# Substitutions in a minibinder against a Helicobacter cupin

The target is a cupin from an unclassified Helicobacter.

Target sequence: MINWLNADFSKKVQFNKLVSSPASDEMQIVIPAGEEIKEHKSPSMIAIQVLKGEIELKVLCSMFTLKDGDMKVIDTGGVEHALKAKVDSVVRLSIYKK

Starting binder sequence: SYTMTQLEKLVKESGNEELQREFARMIRYYQRRIRESNDDREQTRLEIQAYKDSVAFLKENMPEELAKLQ

The predicted pose of the binder on its target:
Amino acid sequence: MINWLNADFSKKVQFNKLVSSPASDEMQIVIPAGEEIKEHKSPSMIAIQVLKGEIELKVLCSMFTLKDGDMKVIDTGGVEHALKAKVDSVVRLSIYKK
Amino acid sequence: SYTMTQLEKLVKESGNEELQREFARMIRYYQRRIRESNDDREQTRLEIQAYKDSVAFLKENMPEELAKLQ
Repeated sequence: MINWLNADFSKKVQFNKLVSSPASDEMQIVIPAGEEIKEHKSPSMIAIQVLKGEIELKVLCSMFTLKDGDMKVIDTGGVEHALKAKVDSVVRLSIYKK
Repeated sequence: SYTMTQLEKLVKESGNEELQREFARMIRYYQRRIRESNDDREQTRLEIQAYKDSVAFLKENMPEELAKLQ
């Protein structure tokens, strides 16, 4: 059993691989209020789900606000995106294989 | 390859107000379509198309400046 909300917001941004399987890597991202993950590209399709908090998600030319339970799928790799936490936030990032 | 931030910066720094306005109009068109869509796959497609059109716009209007980003 994994508690995805177990997080320490007193540090900088943390990436924790909680599950690895042939289908996907499942990453916990802990993002304290005001911290950001600057623009980067994923290698494949990803799903970004806010488990707790509020995230501003920039995807190329668009900005999305994701709150508790909101999920955004970026359907293919190579798409530039960035995240900024408006409050202490926990994100589940699914990185799909194949 | 280019980032969207790099493309935006080239247009902003061009000093050409008409070019800046045309680029912004194109970007706002895609942003509106993305906001109106409720389908993540369609949103991904629209983002990629916006990026491709941005590269094409700069190749047509600022080819020398774009070439320097490589």

All structures and binding outcomes described here are computed predictions, not measurements.

## p.Gln43Leu

The binder's Gln43, in helix 3, rests against the target's Phe64 and hydrogen-bonds to its Lys72. With p.Gln43Leu, predicted affinity falls far below that of the starting design, which remains the best design so far.

The mutant has no reliable modelled position on the target. Leucine could suit an aromatic neighbor but cannot accept a hydrogen bond from lysine, so this site probably needs glutamine's combination of reach and a polar tip.

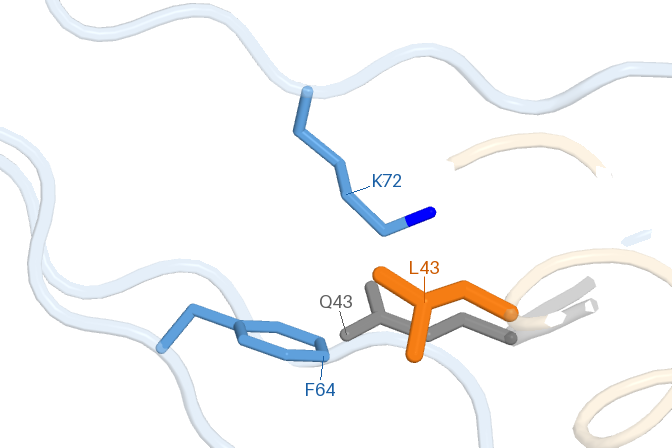
Close-up of p.Gln43Leu beside target Phe64 and Lys72, with the old side chain in gray, the new one in orange and target residues in blue. Dashes in these pictures mark polar contacts in a single prediction; a bond that most other predictions lack is treated as absent in the text.

## p.Ile34Gln and p.Gln43Asp

Ile34, in binder helix 2, lies against target Ser62 and Phe64, next to where Gln43 meets Phe64 and Lys72. Given p.Ile34Gln and p.Gln43Asp, the binder is predicted to bind far worse, and the pair is dropped.

No convincing complex emerges. Glutamine makes a hydrophobic contact polar, while aspartate, despite a charge that complements lysine, may be too short to replace Gln43. Either could be responsible.

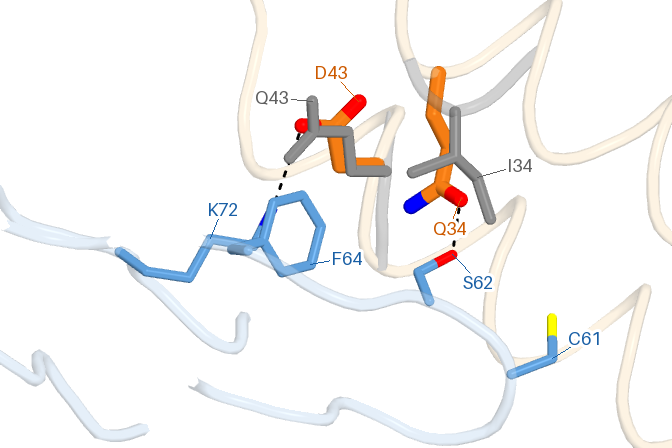
Close-up of p.Ile34Gln and p.Gln43Asp with target Cys61, Ser62, Phe64 and Lys72.

## p.Tyr2Phe, p.Thr44Ser and p.Glu47Asn

The binder's Tyr2, in the N-terminal loop, has no steady target contact. In helix 3, Thr44 touches target Asp75 and hydrogen-bonds to its backbone, while Glu47 lies against Val59 and Leu60 and hydrogen-bonds to Ser62 and the Cys61 backbone. The triple mutant is predicted to associate less readily than the best design so far and is set aside.

Its placement is uncertain. Serine and asparagine both favor helices only weakly, which might unsettle helix 3, but the individual effects cannot be separated.

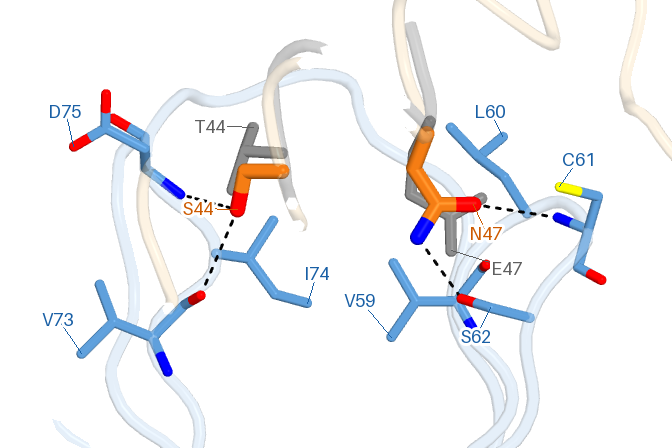
Close-up of p.Glu47Asn and p.Thr44Ser with target Val59 through Ser62 and Val73 through Asp75.

## p.Gln31Val and p.Asp40Glu

Gln31, in binder helix 2, contacts target Cys61 and hydrogen-bonds to its backbone. Asp40, in helix 3, forms a salt bridge with target Lys72, touches Val73 and hydrogen-bonds to the Val73 backbone. Together, p.Gln31Val and p.Asp40Glu are expected to leave complex formation about the same, so neither is adopted.

Val31 still touches Cys61 without the hydrogen bond, and Glu40 reproduces the aspartate's interactions. That bond therefore looks dispensable here, and either acid seems to serve Lys72.

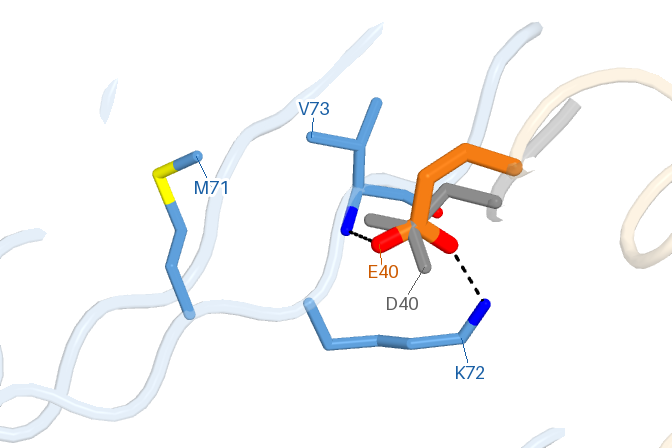
Close-up of p.Asp40Glu with target Met71, Lys72 and Val73.

## p.Gln43Asp, p.Ile48Arg and p.Ala50Asp

All three positions lie in binder helix 3. Gln43 meets target Phe64 and Lys72, Ile48 sits against Val79, and Ala50 grazes Cys61. The mutant's predicted hold on the target is far weaker, and it is discarded.

Its binding arrangement is unresolved. Each substitution puts a charge beside a largely nonpolar side chain, where shedding water is probably costly, though none can be singled out.

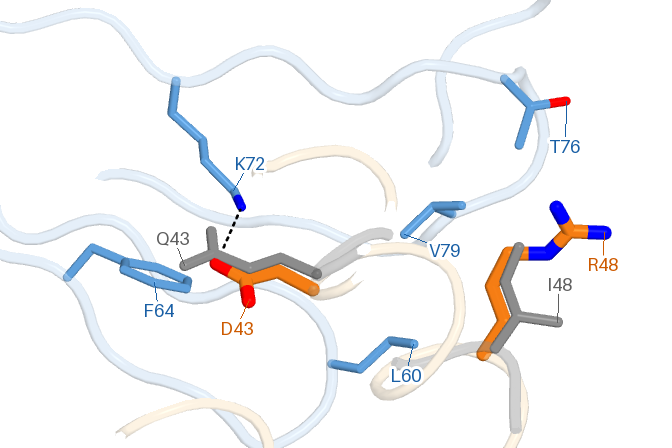
Close-up of p.Ile48Arg and p.Gln43Asp with target Leu60, Phe64, Lys72, Thr76 and Val79.

## p.Met4Phe, p.Gln6Ala and p.Ser37Asn

Met4, in binder helix 1, packs against target Leu60, and a backbone hydrogen bond links it to Glu80. Gln6 in the same helix and Ser37 in a loop make no lasting target contact. Computationally, this mutant binds more favorably and becomes the best design so far, carrying all three substitutions forward.

Phe4 keeps the methionine's interactions and also reaches Cys61, while Ala6 and Asn37 remain out of contact. A broad ring covering more of this hydrophobic loop is a plausible explanation, although the other substitutions may contribute indirectly.

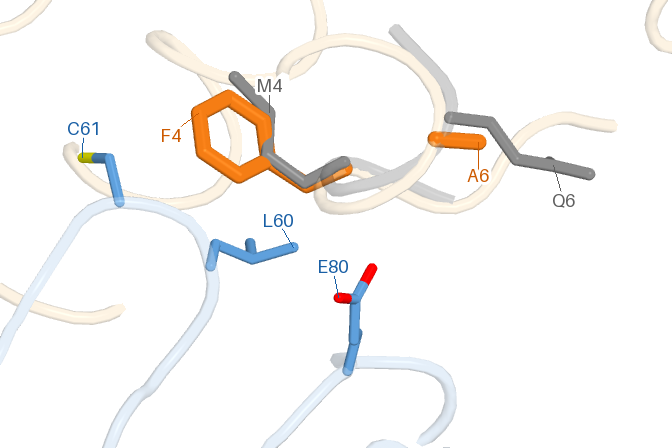
Close-up of p.Met4Phe and p.Gln6Ala with target Leu60, Cys61 and Glu80.

## p.Leu19Glu and p.Tyr29Gly

Leu19 and Tyr29 belong to binder helix 2, and neither steadily touches the target. With p.Leu19Glu and p.Tyr29Gly, predicted affinity drops sharply, and the best design so far stands.

The mutant cannot be placed with confidence, and interface contacts do not explain why. The binder's own fold may suffer, since glycine destabilizes helices and glutamate is a poor replacement for a leucine that may support the core.

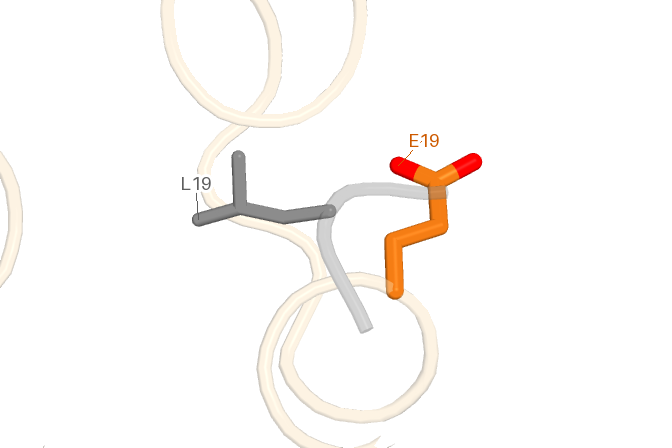
Close-up of p.Leu19Glu, overlaid on the earlier design's pose, with no target residue near enough to draw.

## p.Phe4Ile

The binder's Phe4 covers target Leu60 and Cys61 and retains the backbone hydrogen bond to Glu80. Given p.Phe4Ile, the binder is expected to bind far worse, so phenylalanine stays.

No dependable pose is found. This single substitution suggests that hydrophobicity alone is insufficient. Isoleucine branches close to the backbone and probably lacks the reach of either methionine or phenylalanine.

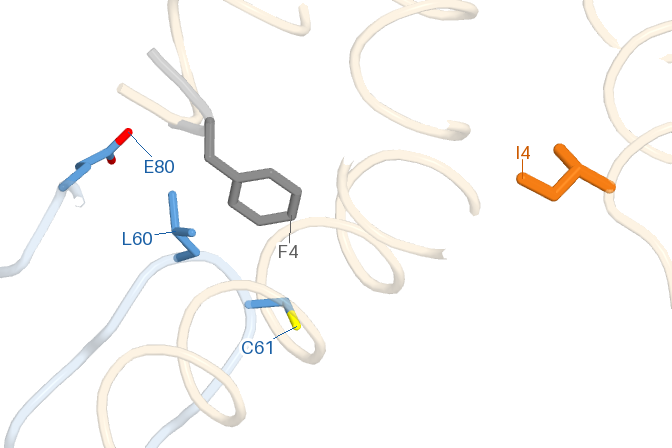
Close-up of p.Phe4Ile, overlaid on the earlier design's pose, with target Leu60, Cys61 and Glu80.

## p.Glu8Gln

In the best design so far, Glu8 of helix 1 forms a salt bridge with target Lys58. The p.Glu8Gln mutant is predicted to associate about as readily and is not taken forward.

Gln8 only brushes Lys58. Elsewhere, binder Thr5 loses its hydrogen bond to target Glu39, and binder Ile27 loses contact with Cys61. These interactions appear to add little, perhaps because water competes well for exposed polar groups.

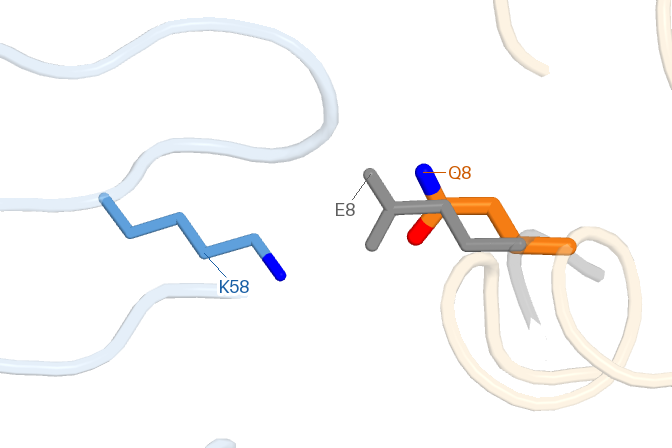
Close-up of p.Glu8Gln with target Lys58.

## p.Ser1Asn and p.Arg41Gln

Ser1, at the binder's N-terminus, hydrogen-bonds to target Lys41. The binder's Arg41, in helix 3, lies against target Asp75 and forms a salt bridge with it. The combination of p.Ser1Asn and p.Arg41Gln is predicted to disfavor complex formation strongly and is dropped.

The modelled docking is unreliable. Glutamine is shorter than arginine and uncharged, so losing the pairing with Asp75 is a reasonable suspect, but a role for Asn1 cannot be excluded.

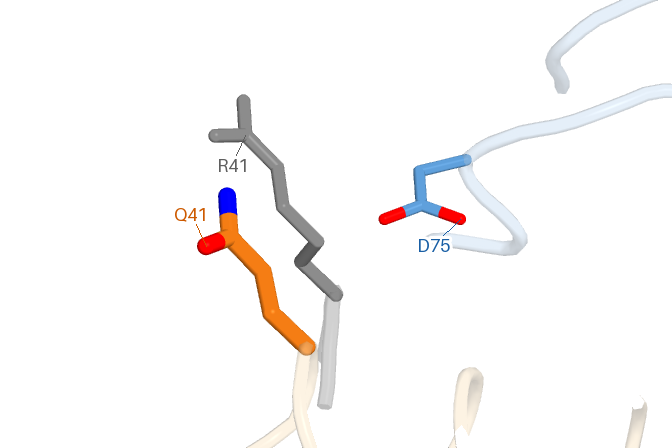
Close-up of p.Arg41Gln with target Asp75.

## p.Thr3Ser and p.Glu47Ala

Thr3, in the binder's N-terminal loop, rests on target Glu80. Glu47 now lies against target Val59, Leu60 and Ser62 and hydrogen-bonds to Ser62. The double mutant's predicted hold is stronger, and it becomes the best design so far with both substitutions.

Ser3 scarcely meets Glu80, and Ala47 contacts only Leu60. Binder Ile34 regains contact with Ser62, while Thr44 lets go of Asp75. Alanine may spare the cost of burying a charge beside hydrophobic residues and, unlike the asparagine tried earlier, is nonpolar and favors helices. Its contribution is not isolated from that of Ser3.

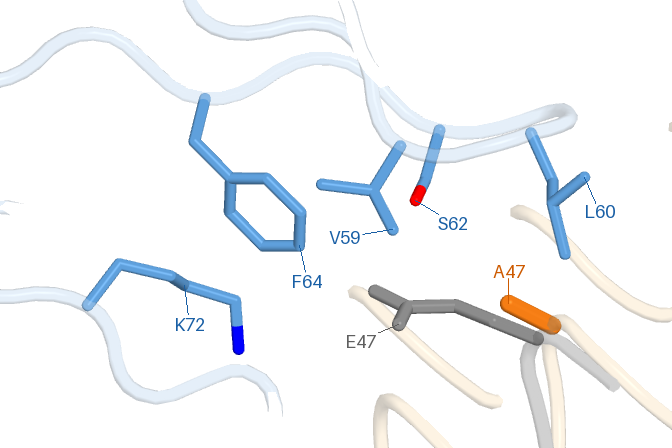
Close-up of p.Glu47Ala with target Val59, Leu60, Ser62, Phe64 and Lys72.

## p.Ile27Val, p.Tyr30Phe and p.Ile34Leu

Along binder helix 2, Ile27 contacts target Cys61, Tyr30 just skims it, and Ile34 packs against Ser62 and Phe64. Computationally, this mutant binds far less favorably than the best design so far and is discarded.

It finds no well-defined place on the target. Each substitution is conservative, yet together they remove a methyl group, remove a hydroxyl and move a branch point. This face of the helix probably depends on precise shape.

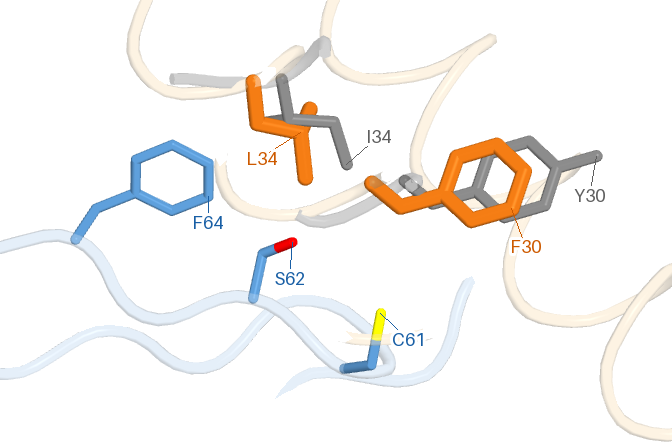
Close-up of p.Ile34Leu and p.Tyr30Phe with target Cys61, Ser62 and Phe64.

## p.Ile34Thr

Here the binder's Ile34, which spans target Ser62 and Phe64, changes alone. With p.Ile34Thr, predicted affinity is far lower, and isoleucine is retained.

Thr34 still touches Phe64 but no longer Ser62. Threonine keeps the branching while being smaller and more polar, so it probably fills the site less well. A need for isoleucine's particular nonpolar shape would also fit the mutants containing glutamine or leucine here.

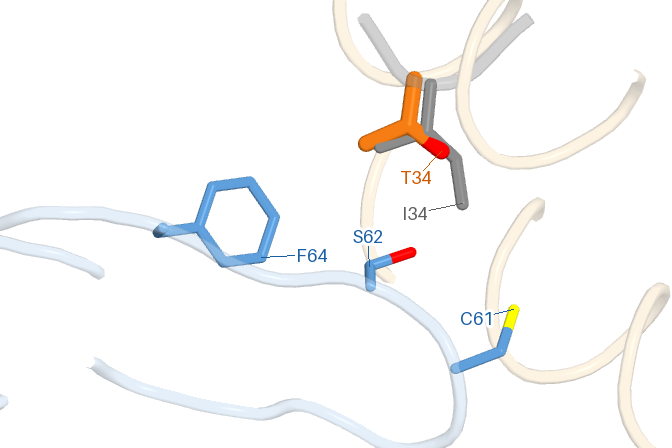
Close-up of p.Ile34Thr with target Cys61, Ser62 and Phe64.

## p.Ala50Gln

Ala50, in binder helix 3, makes only glancing contact with target Cys61. Given p.Ala50Gln, the binder is predicted to bind worse, so alanine stays.

Gln50 packs against Cys61, and binder Thr44 gains contact with Ile74 and Asp75, including a hydrogen bond to the Asp75 backbone. However, binder Ala47 and Tyr51 both leave Leu60, and Thr5 loses its bond to Glu39. The larger side chain seems to shift the helix, and the new contacts apparently do not compensate for those lost.

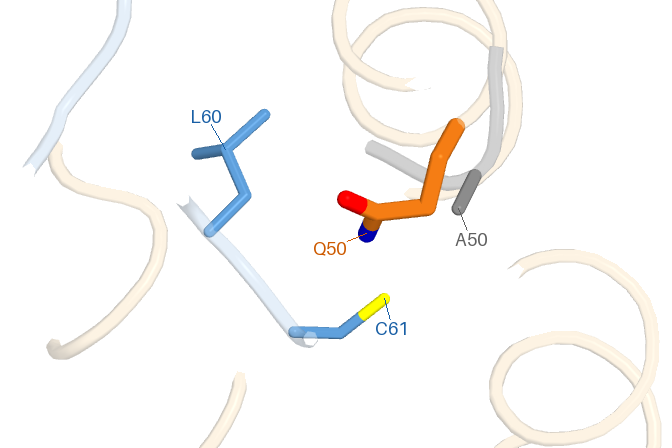
Close-up of p.Ala50Gln with target Leu60 and Cys61.

## p.Ser3Leu, p.Phe4Asp and p.Arg41Met

The binder's Ser3 lightly touches target Glu80, Phe4 covers Leu60 and Cys61 with a backbone hydrogen bond to Glu80, and Arg41 pairs with Asp75. The triple mutant is predicted to associate far less readily and is set aside.

No trustworthy complex results. Aspartate brings a charge to a hydrophobic patch near the acidic Glu80, and methionine cannot form a salt bridge with Asp75. Both are plausible liabilities, and the effect of Leu3 is unknown.

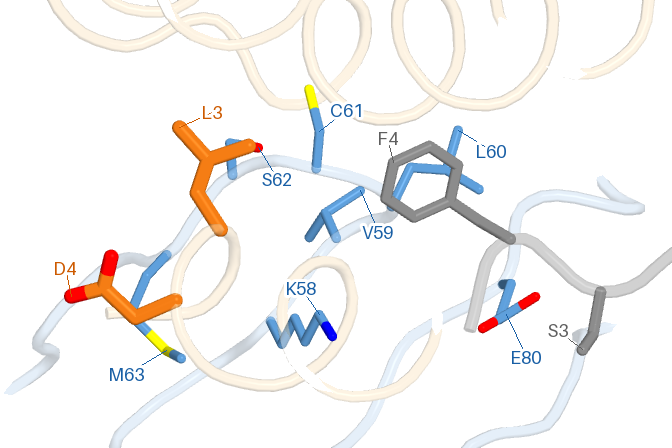
Close-up of p.Phe4Asp and p.Ser3Leu, overlaid on the earlier design's pose, with target Lys58 through Met63 and Glu80.

## p.Tyr2Pro

Tyr2, in the binder's N-terminal loop, now just grazes target Lys41. The p.Tyr2Pro substitution is expected to favor complex formation, and the mutant becomes the best design so far.

Pro2 has no steady target contact. Binder Thr5 loses a hydrogen bond to target Glu80, and Ile27 no longer touches Cys61, so contacts do not explain the gain. Proline may restrain the loop leading into Phe4, something neither tyrosine nor phenylalanine would do.

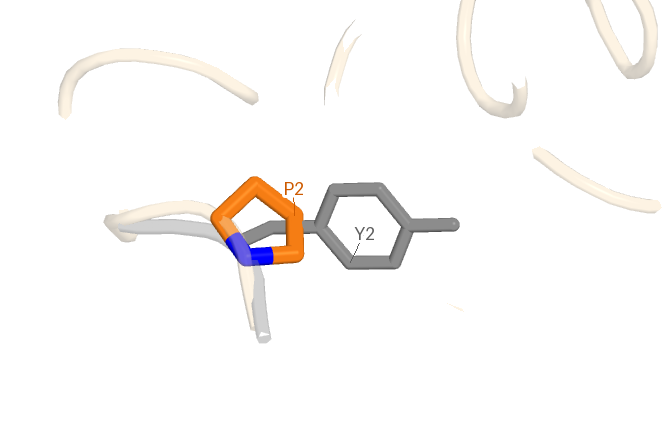
Close-up of p.Tyr2Pro, with no target residue near enough to draw.

## The overall best design

The final design carries p.Tyr2Pro, p.Thr3Ser, p.Met4Phe, p.Gln6Ala, p.Ser37Asn and p.Glu47Ala. It is predicted to bind far better than the starting design, with a confidently modelled interface.

Final sequence: SPSFTALEKLVKESGNEELQREFARMIRYYQRRIRENNDDREQTRLAIQAYKDSVAFLKENMPEELAKLQ

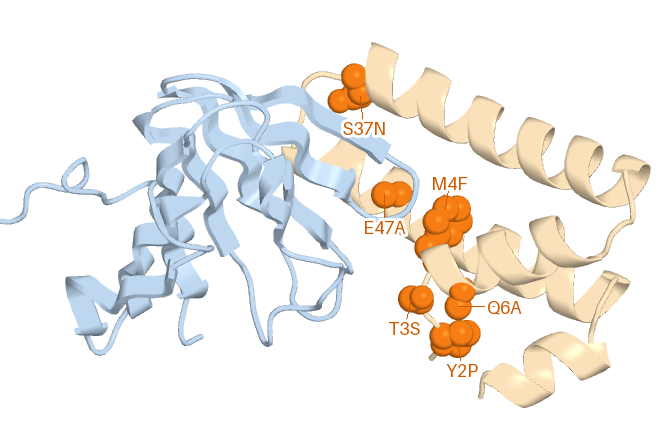
The whole final complex, with the target in pale blue, the binder in pale orange and side chains that differ from the start as orange spheres.

## What this target wants from a binder

The predictions favor nonpolar cover for the target's Leu60 and Cys61. Binder Phe4 spans both, Ala47 and Tyr51 meet Leu60, and Gln31 meets Cys61. Position 4 appears to need a large hydrophobic side chain with reach, and position 50 a small one. Nearby, binder Ile48 covers target Val79.

Around the target's Phe64, the predictions favor isoleucine at binder position 34 and glutamine at 43, which also bonds to Lys72. They are consistent with keeping an acid at 40 for target Lys72 and arginine at 41 for target Asp75, although neither position is tested alone. Proline is favored at position 2, while the Glu8 salt bridge and Gln31 hydrogen bond look optional.

The clearest substitutions to avoid are isoleucine at 4, threonine at 34, leucine at 43 and glutamine at 50. Combined mutants also caution against charges beside the target's hydrophobic residues and against disrupting helix 2, even away from the interface. Overall, the predictions favor a close fit and a well-supported fold over simply adding contacts.